# A nanobody against a Desulfovibrionaceae plasmid stabilization system protein

The target is a plasmid stabilization system protein from Desulfovibrionaceae.

Target sequence: MLIKWAESAHRDIAAILRYFIEIQEKDVGQHLVKRLFATVDILAEFPNSGRPGQVKGTRELVIPDQSYVLVYKVTDHVEIARVLHSRQRWP

Starting nanobody, numbered sequentially along the chain: QVQLVETGGGLVQTGGSLRLSCKASGRNLNRYAIGWFRQAPGKERDFVAKIYWIVDYTTYADSVKGRFTISRDNASNMVYLLMNNLKPEDTAVYYCAAGEWFVTTVNNARYYDYWGQGTQVTVSS

Modelled complex:
């Protein structure tokens, strides 16, 4: 399936990378984002891997060893809506 | 508003190695994946490899995995394709291309908006 990223998800990725630079953990942020991109590629093949999301029409995939959640929608494509730390408010 | 220039093509024997370079210029390069594509005579442009500018995440076509390595140098705005163990079937015009990674992650040429001029790679038996 085709993958699209909402602008909010694009900003979430940029914010994650900026945060880890600010705390002098640039390599941790790079590894995390690489894993997130790899996980998103897997969703193109297995779009229903996540659980039904808190927002109607969304799904959520937890990244357990990295404390992040991908919020996404499945239509004729997979749309990544947000990339959130598990302790952030959602919705 | 991304400009791409390829260099480094040439003639090489089977089993040889070659390094292609792509100079990227433009605003907001972090929004882009840079991909290498190749086109053999009479064929479509096929995906070879891509790298995201924002992070060193790479993807390869199955036919080149283990032989080709894509890398980037953000300080010089360069993307490289190191091609090892070249085979005659690797003969093609190689293109560097840029597409916004948030619009597509599909390895299809139609999702790349900016293209270089191409560089010929010829692998002789």
């Amino acid at each position: 399936m085709l993958i699209k990223w909402a602008e909010s998800a694009h900003r979430d990725i940029a914010a994650i990378l900026r945060y880890f630079i600010e705390i002098q953990e640039k390599d941790v942020g790079q590894h995390l984002v690489k894993r997130l991109f790899a996980t998103v590629d897997i969703l193109a093949e297995f779009p229903n891997s996540g659980r039904p999301g808190q927002v109607k029409g969304t799904r959520e995939l937890v990244i357990p060893d990295q404390s992040y959640v991908l919020v996404y929608k499945v239509t004729d494509h997979v749309e990544i809506a947000r990339v959130l730390h598990s302790r952030q408010r959602w919705p | 508003q991304v400009q791409l220039v390829e260099t480094g093509g040439g003639l090489v024997q089977t089993g040889g190695s070659l390094r292609l370079s792509c100079k990227a210029s433009g605003r907001n390069l972090n929004r882009y994946a840079i991909g290498w594509f190749r086109q053999a005579p009479g064929k479509e442009r096929d995906f070879v490899a891509k790298i995201y500018w924002i992070v060193d995440y790479t993807t390869y076509a199955d036919s080149v995995k283990g032989r080709f390595t894509i890398s980037r140098d953000n300080a010089s705005n360069m993307v490289y394709l190191l091609m090892n163990n070249l085979k005659p079937e690797d003969t093609a015009v190689y293109y560097c291309a840029a597409g916004e990674w948030f619009v597509t992650t599909v390895n299809n040429a139609r999702y790349y908006d900016y293209w270089g001029q191409g560089t010929q790679v010829t692998v002789s038996s």

All structures and shifts in binding here are computed, not measured.

## The loops facing the target's helices

Q: Step 1 makes two changes to the starting nanobody, Y57W in CDR2 and W101M in CDR3. What happens?

A: The variant comes out far behind in the prediction. Originally, Y57 rests against target F37, A38 and D41 and hydrogen-bonds to D41, while W101 meets target W5, H10, I13 and F37. The variant cannot be placed reliably, and neither change can be singled out. The start remains the incumbent, the best design so far, on which each step builds.

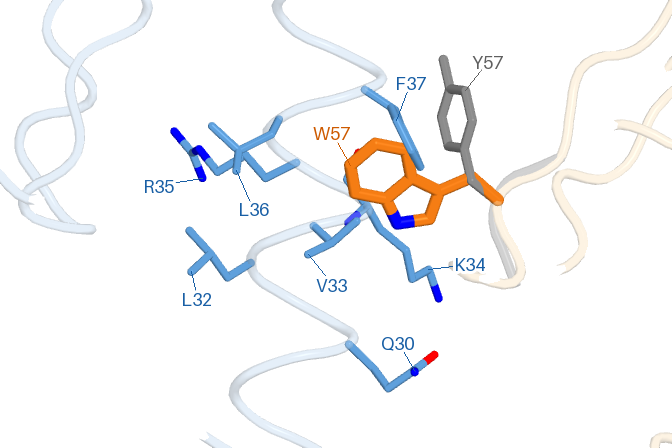
Y57W laid onto the earlier pose near target V33, K34 and F37, with the old side chain gray, the new one orange and target residues blue. The close-ups each come from a single predicted structure, whose polar contacts are dashed; the text follows the consensus of the predictions, so the two can differ.

Q: How does step 2, W101E with Y111D in CDR3, fare?

A: It is computed to be highly unfavorable, with no dependable binding geometry. Acids replace both the large ring against target W5 and F37 and the tyrosine against target L2. Burying charge on these nonpolar surfaces is probably costly.

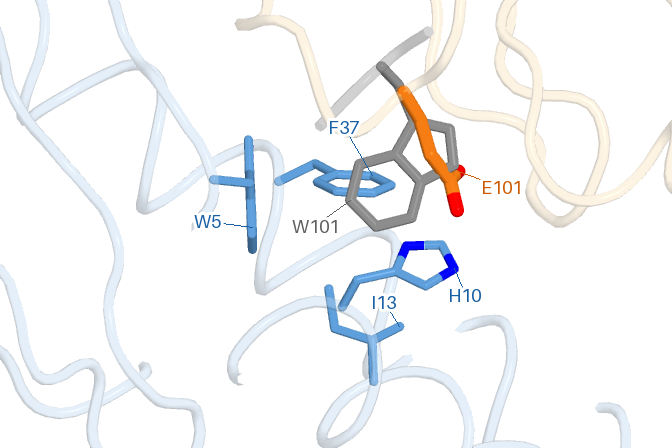
W101E beside target W5, H10, I13 and F37.

Q: Step 3 pairs R31G in CDR1 with Y57R. What is the effect?

A: The nanobody is predicted to bind far more weakly, and its placement is uncertain. Glycine cannot reproduce R31's salt bridge to target E7 or its packing against H10. Arginine at 57 could in principle pair with target D41, but nothing suggests that it compensates.

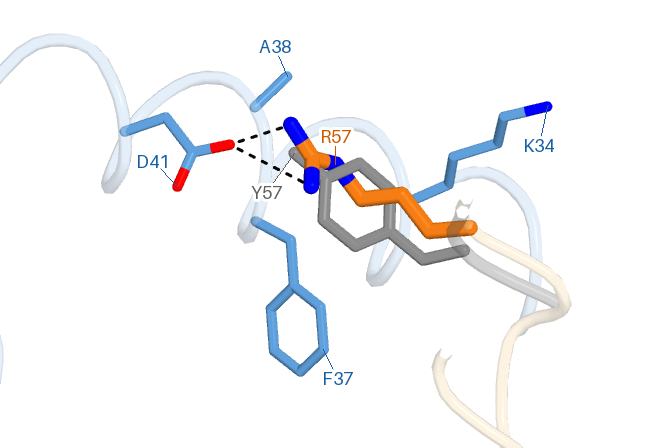
Y57R near target K34, F37, A38 and D41.

Q: What does Y57I do alone in step 4?

A: It is predicted to be very harmful, leaving no trustworthy pose. Isoleucine is hydrophobic but lacks the ring and hydroxyl, which suggests that the target's F37–D41 patch needs more than a greasy side chain.

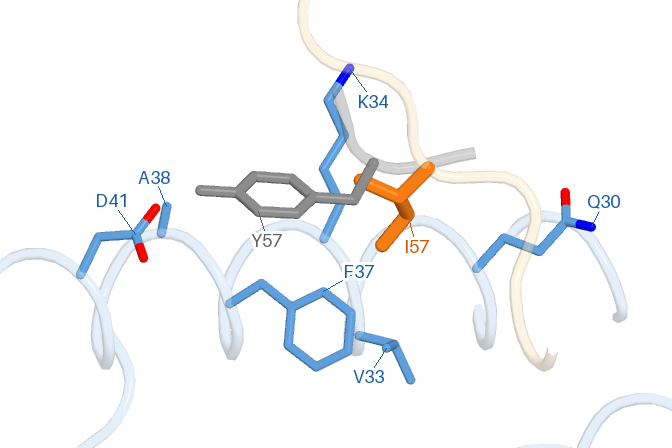
Y57I with target K34, F37, A38 and D41.

Q: Step 5 introduces I54N in CDR2. How does it compare?

A: It falls far behind in the prediction, without a settled position on the target. I54 lies against target L17 and F37. Asparagine is similar in size, so its polarity is the likely problem.

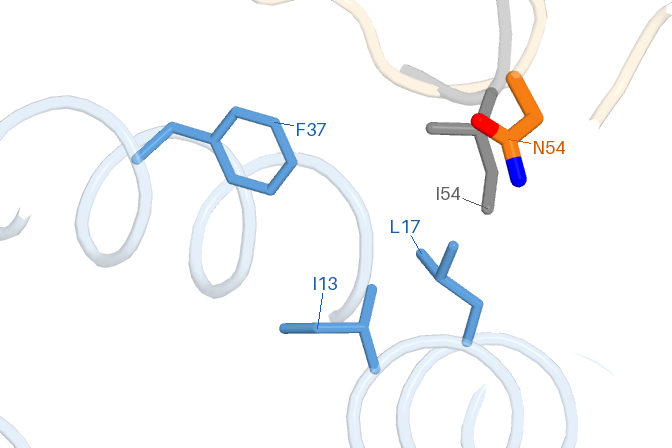
I54N near target I13, L17 and F37.

Q: What follows from Y52K and Y57R, both in CDR2, in step 6?

A: Predicted binding is much weaker, and the new contacts are unresolved. Both tyrosines touch target F37, and flexible, charged side chains probably cover that ring poorly.

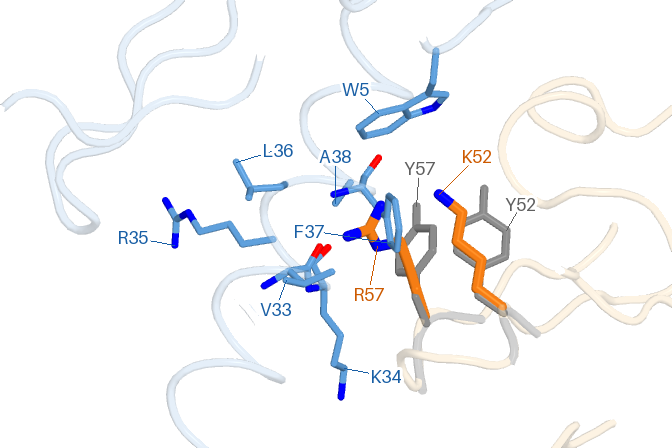
Y57R and Y52K overlaid on the earlier pose near target W5, K34, F37 and A38.

Q: Step 7 combines Y57M with F102E in CDR3. Where does it land?

A: Far behind in the prediction, with no reliable pose. F102 sits against target W5 and H10 and forms a backbone hydrogen bond with W5. Glutamate could keep that bond but not the aromatic packing, although losing Y57 might suffice to explain the result.

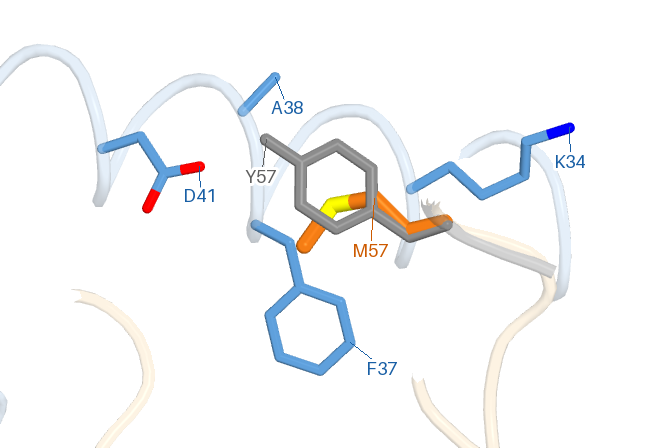
Y57M overlaid on the earlier pose beside target K34, F37, A38 and D41.

Q: What about Y52L with T59Y, both in CDR2, in step 8?

A: The pair is computed to be strongly unfavorable, and its geometry is unclear. Y52 leans on target F37, whereas T59 only grazes target D41. Either the lost ring at 52 or the added bulk at 59 could be responsible.

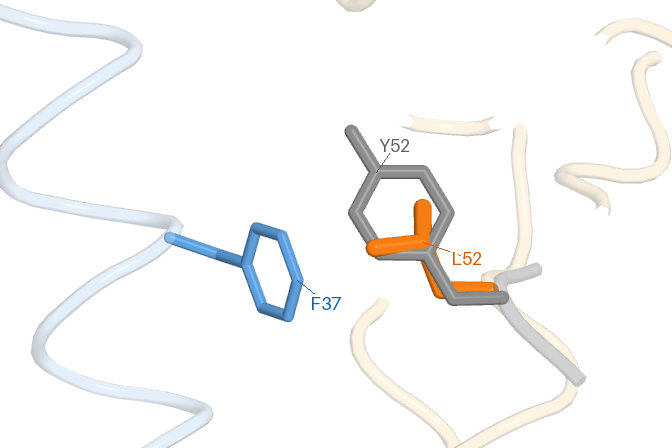
Y52L next to target F37.

## CDR3 along the target's strand

Q: Step 9 makes F102M and T104S. How does the nanobody respond?

A: It is predicted to bind more tightly and becomes the incumbent. M102 keeps the backbone bond to target W5 and the packing against W5 and H10, and also reaches E7. T104 brushes target L2 and I3, while S104 makes no persistent contact, and W101 loses target I13. Flexible methionine may fit this surface better, but the two changes are not tested separately.

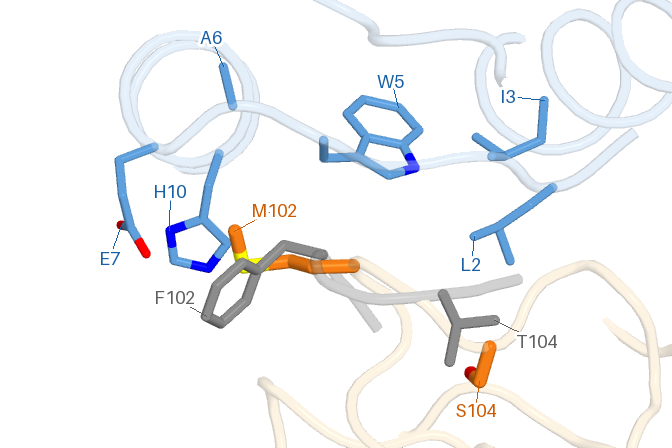
F102M and T104S along target L2, I3, W5, E7 and H10.

Q: What does the neighboring change V103Y do in step 10?

A: It is predicted to be harmless but no help, so the incumbent stays. Valine skims target L2 and I3, tyrosine skims I3, K4 and E7, and binder I54 loses target F37. Position 103 seems peripheral.

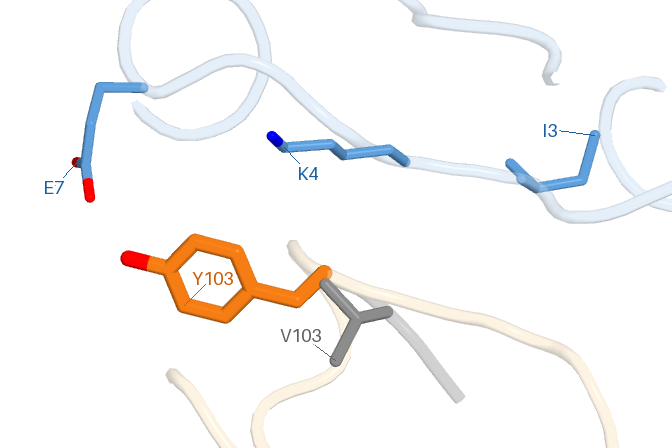
V103Y beside target I3, K4 and E7.

## CDR2 around target F37

Q: How does I54H fare in step 11?

A: It is computed to be very unfavorable, with no credible placement. Like asparagine, histidine brings polar atoms to a position facing target L17 and F37. Both results point to a need for nonpolar packing.

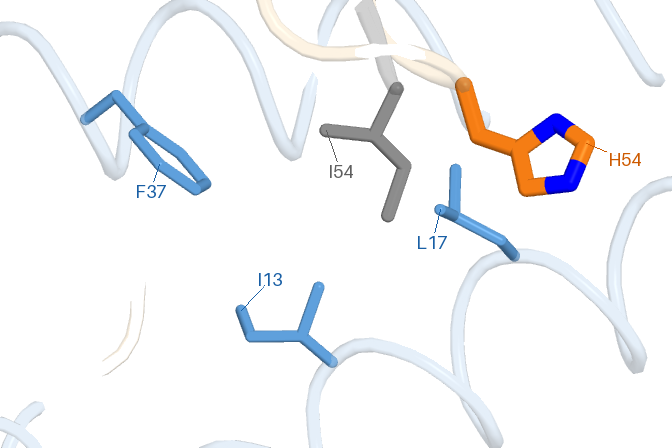
I54H near target I13, L17 and F37.

Q: Step 12 is Y57F. What is the outcome?

A: The variant is predicted to bind more weakly. F57 still lies against target F37, A38 and D41 and adds K34, but cannot hydrogen-bond to D41. Since only the hydroxyl is removed, that bond probably matters.

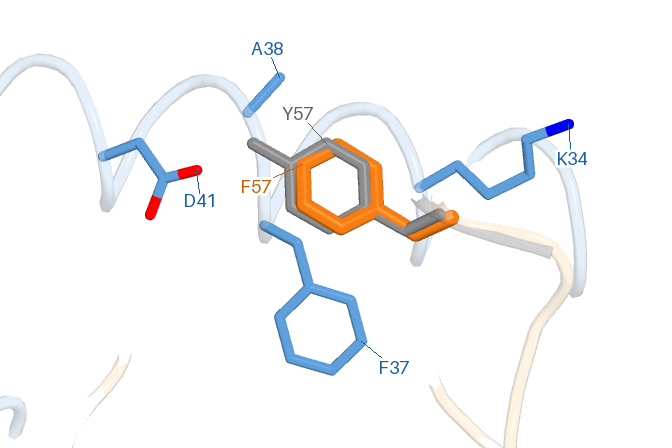
Y57F with target K34, F37, A38 and D41.

Q: And Y57V, in step 13?

A: It comes out far behind in the prediction. V57 trades tyrosine's contacts for target K34 alone. Binder I54 loses target F37 and binder V55 loses target K34, though binder D56 gains a backbone hydrogen bond to target Q30. Phenylalanine's milder penalty suggests that the ring itself contributes.

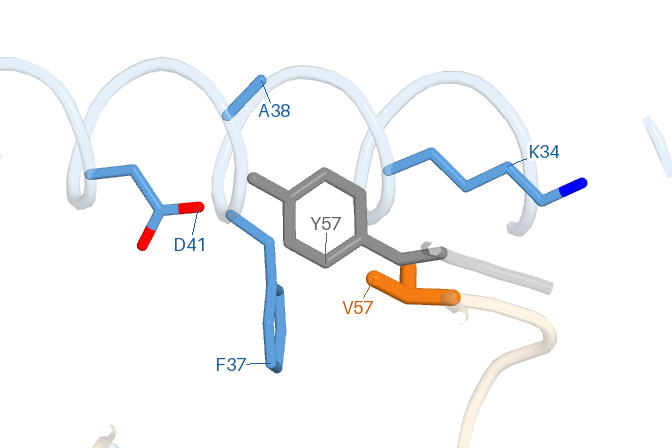
Y57V near target K34, F37, A38 and D41.

## The strand edge and adjoining helices

Q: Step 14 makes T105S in CDR3. What results?

A: The change is computed to be favorable and joins the incumbent. T105 rests on target I3 and hydrogen-bonds to its backbone, whereas S105 merely brushes target L2. These contacts do not explain the gain.

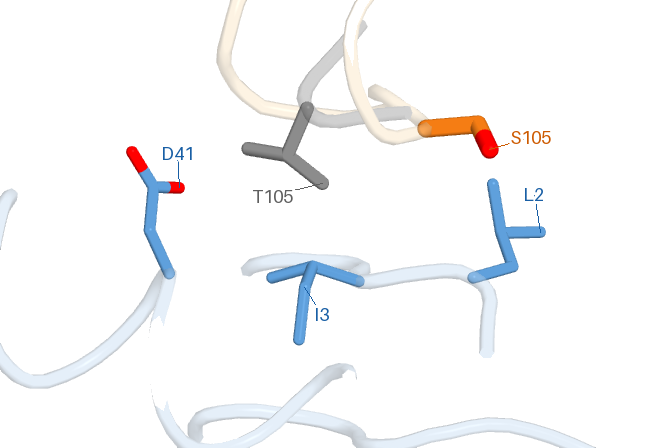
T105S with target L2, I3 and D41.

Q: How do Y52I and T59M perform in step 15?

A: Together they are predicted to be very harmful. I52 still meets target F37, and M59, like threonine, hardly reaches target D41. Binder Y57 gains target K34, while I54 loses target F37. That loss is tolerated in step 10, so the contacts leave this large penalty unexplained.

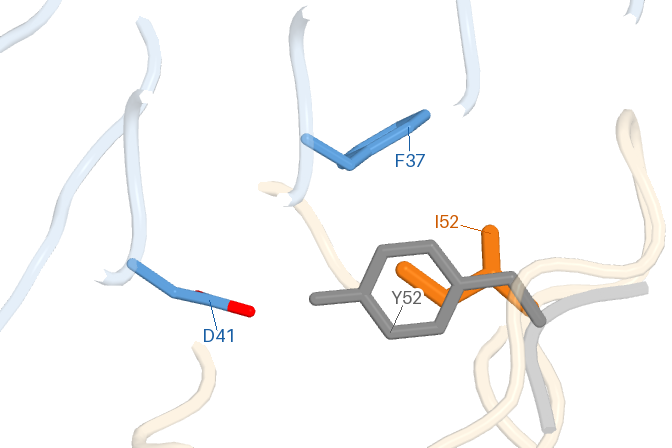
Y52I near target F37 and D41.

Q: Step 16 brings W101Y and N108A to CDR3. How does it compare?

A: It comes out ahead in the prediction and becomes the incumbent. Y101 retains tryptophan's packing against target W5, H10 and F37 and adds a hydrogen bond to H10. Position 108 has no lasting contact before or after. Binder V55 and Y111 lose target L17 and L2, respectively. The new bond is a plausible cause, but N108A may also contribute.

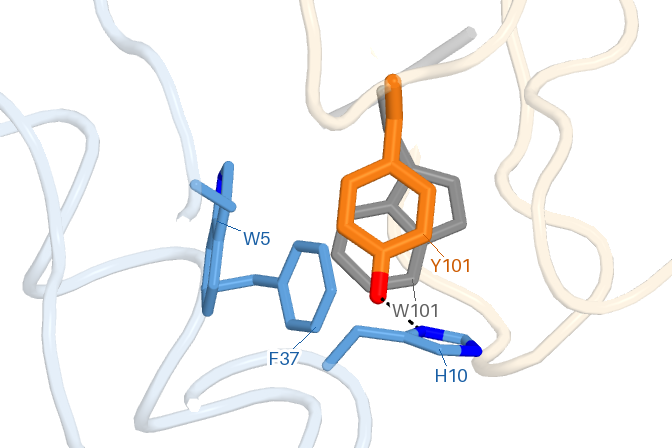
W101Y among target W5, H10 and F37.

Q: What is the effect of V106P, also in CDR3, in step 17?

A: Predicted binding is about the same, and the incumbent stands. V106 has no steady partner by this stage, while P106 and binder Y111 both meet target L2 in the variant. Covering L2 apparently adds little.

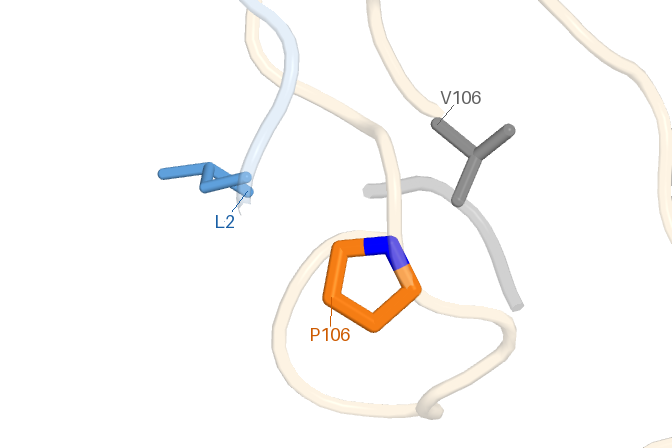
V106P beside target L2, with the old binder laid onto the new pose.

Q: Step 18 pairs R31L with T59M. What happens?

A: The pair is computed to be highly unfavorable, with no dependable pose. Leucine cannot replace R31's salt bridge to target E7, echoing step 3. However, T59M, at the fringe of target D41, also appears in step 15, so either change could be at fault.

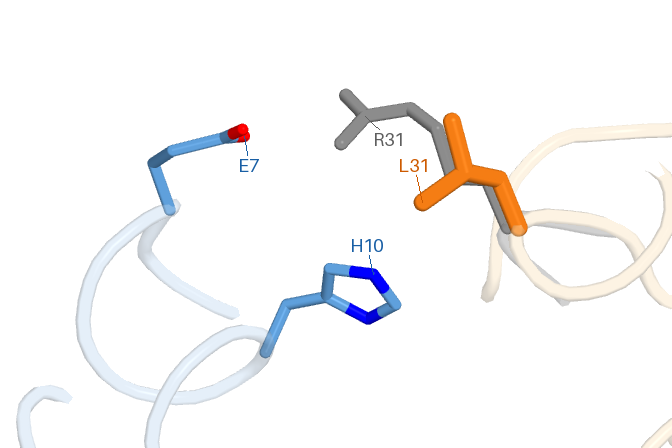
R31L overlaid on the earlier pose near target E7 and H10.

Q: What do M102Y and S104T do in step 19?

A: They are predicted to weaken binding greatly. Y102 keeps the backbone bond and packing with target W5 but loses E7 and H10. Restoring T104 removes serine's faint contact with target I3 and K4. Tyrosine may fit less well than methionine, though its effect is not isolated.

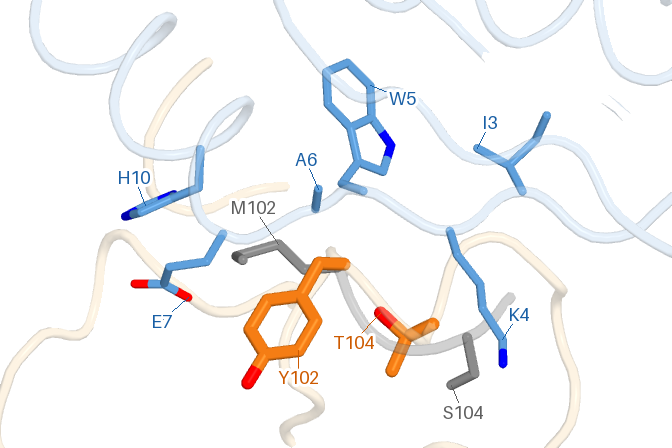
M102Y and S104T along target I3, K4, W5, E7 and H10.

## The whole interface

The best design is the step 16 incumbent, carrying W101Y, F102M, T104S, T105S and N108A. It comes out far ahead of the start in the prediction, with a confidently modelled interface.

Final sequence: QVQLVETGGGLVQTGGSLRLSCKASGRNLNRYAIGWFRQAPGKERDFVAKIYWIVDYTTYADSVKGRFTISRDNASNMVYLLMNNLKPEDTAVYYCAAGEYMVSSVNAARYYDYWGQGTQVTVSS

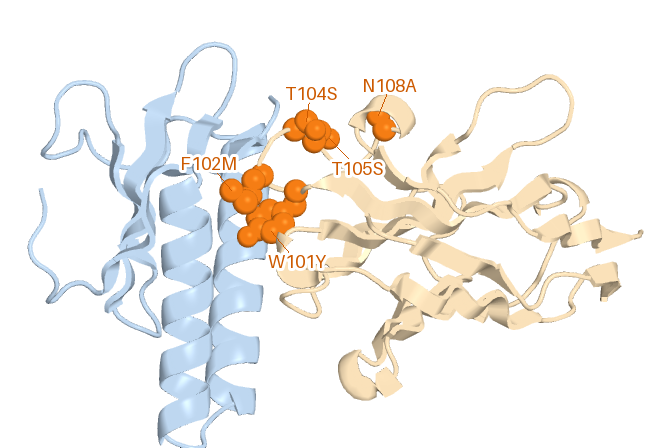
The final complex, with the target pale blue, the binder pale orange and side chains that differ from the start as orange spheres.

The predictions favor surrounding target F37 with aromatic and nonpolar side chains, here binder Y52, V55, Y57 and Y101. The clearest preferences are tyrosine at 57, whose hydroxyl reaches target D41, and nonpolar isoleucine at 54, which now lies against target I13 and L17. The I54 backbone and framework R72 also hydrogen-bond to target Q30.

Paired changes suggest, less firmly, keeping tyrosine at 52, arginine at 31 opposite target E7, tyrosine at 101 bonding to target H10, and methionine at 102, whose backbone pairs with target W5. Serine is favored over threonine at 105, while 103 and 106 tolerate the changes tried.

The predictions argue against polar residues at 54, any tested replacement of Y57, and charges in place of the interface's aromatic rings.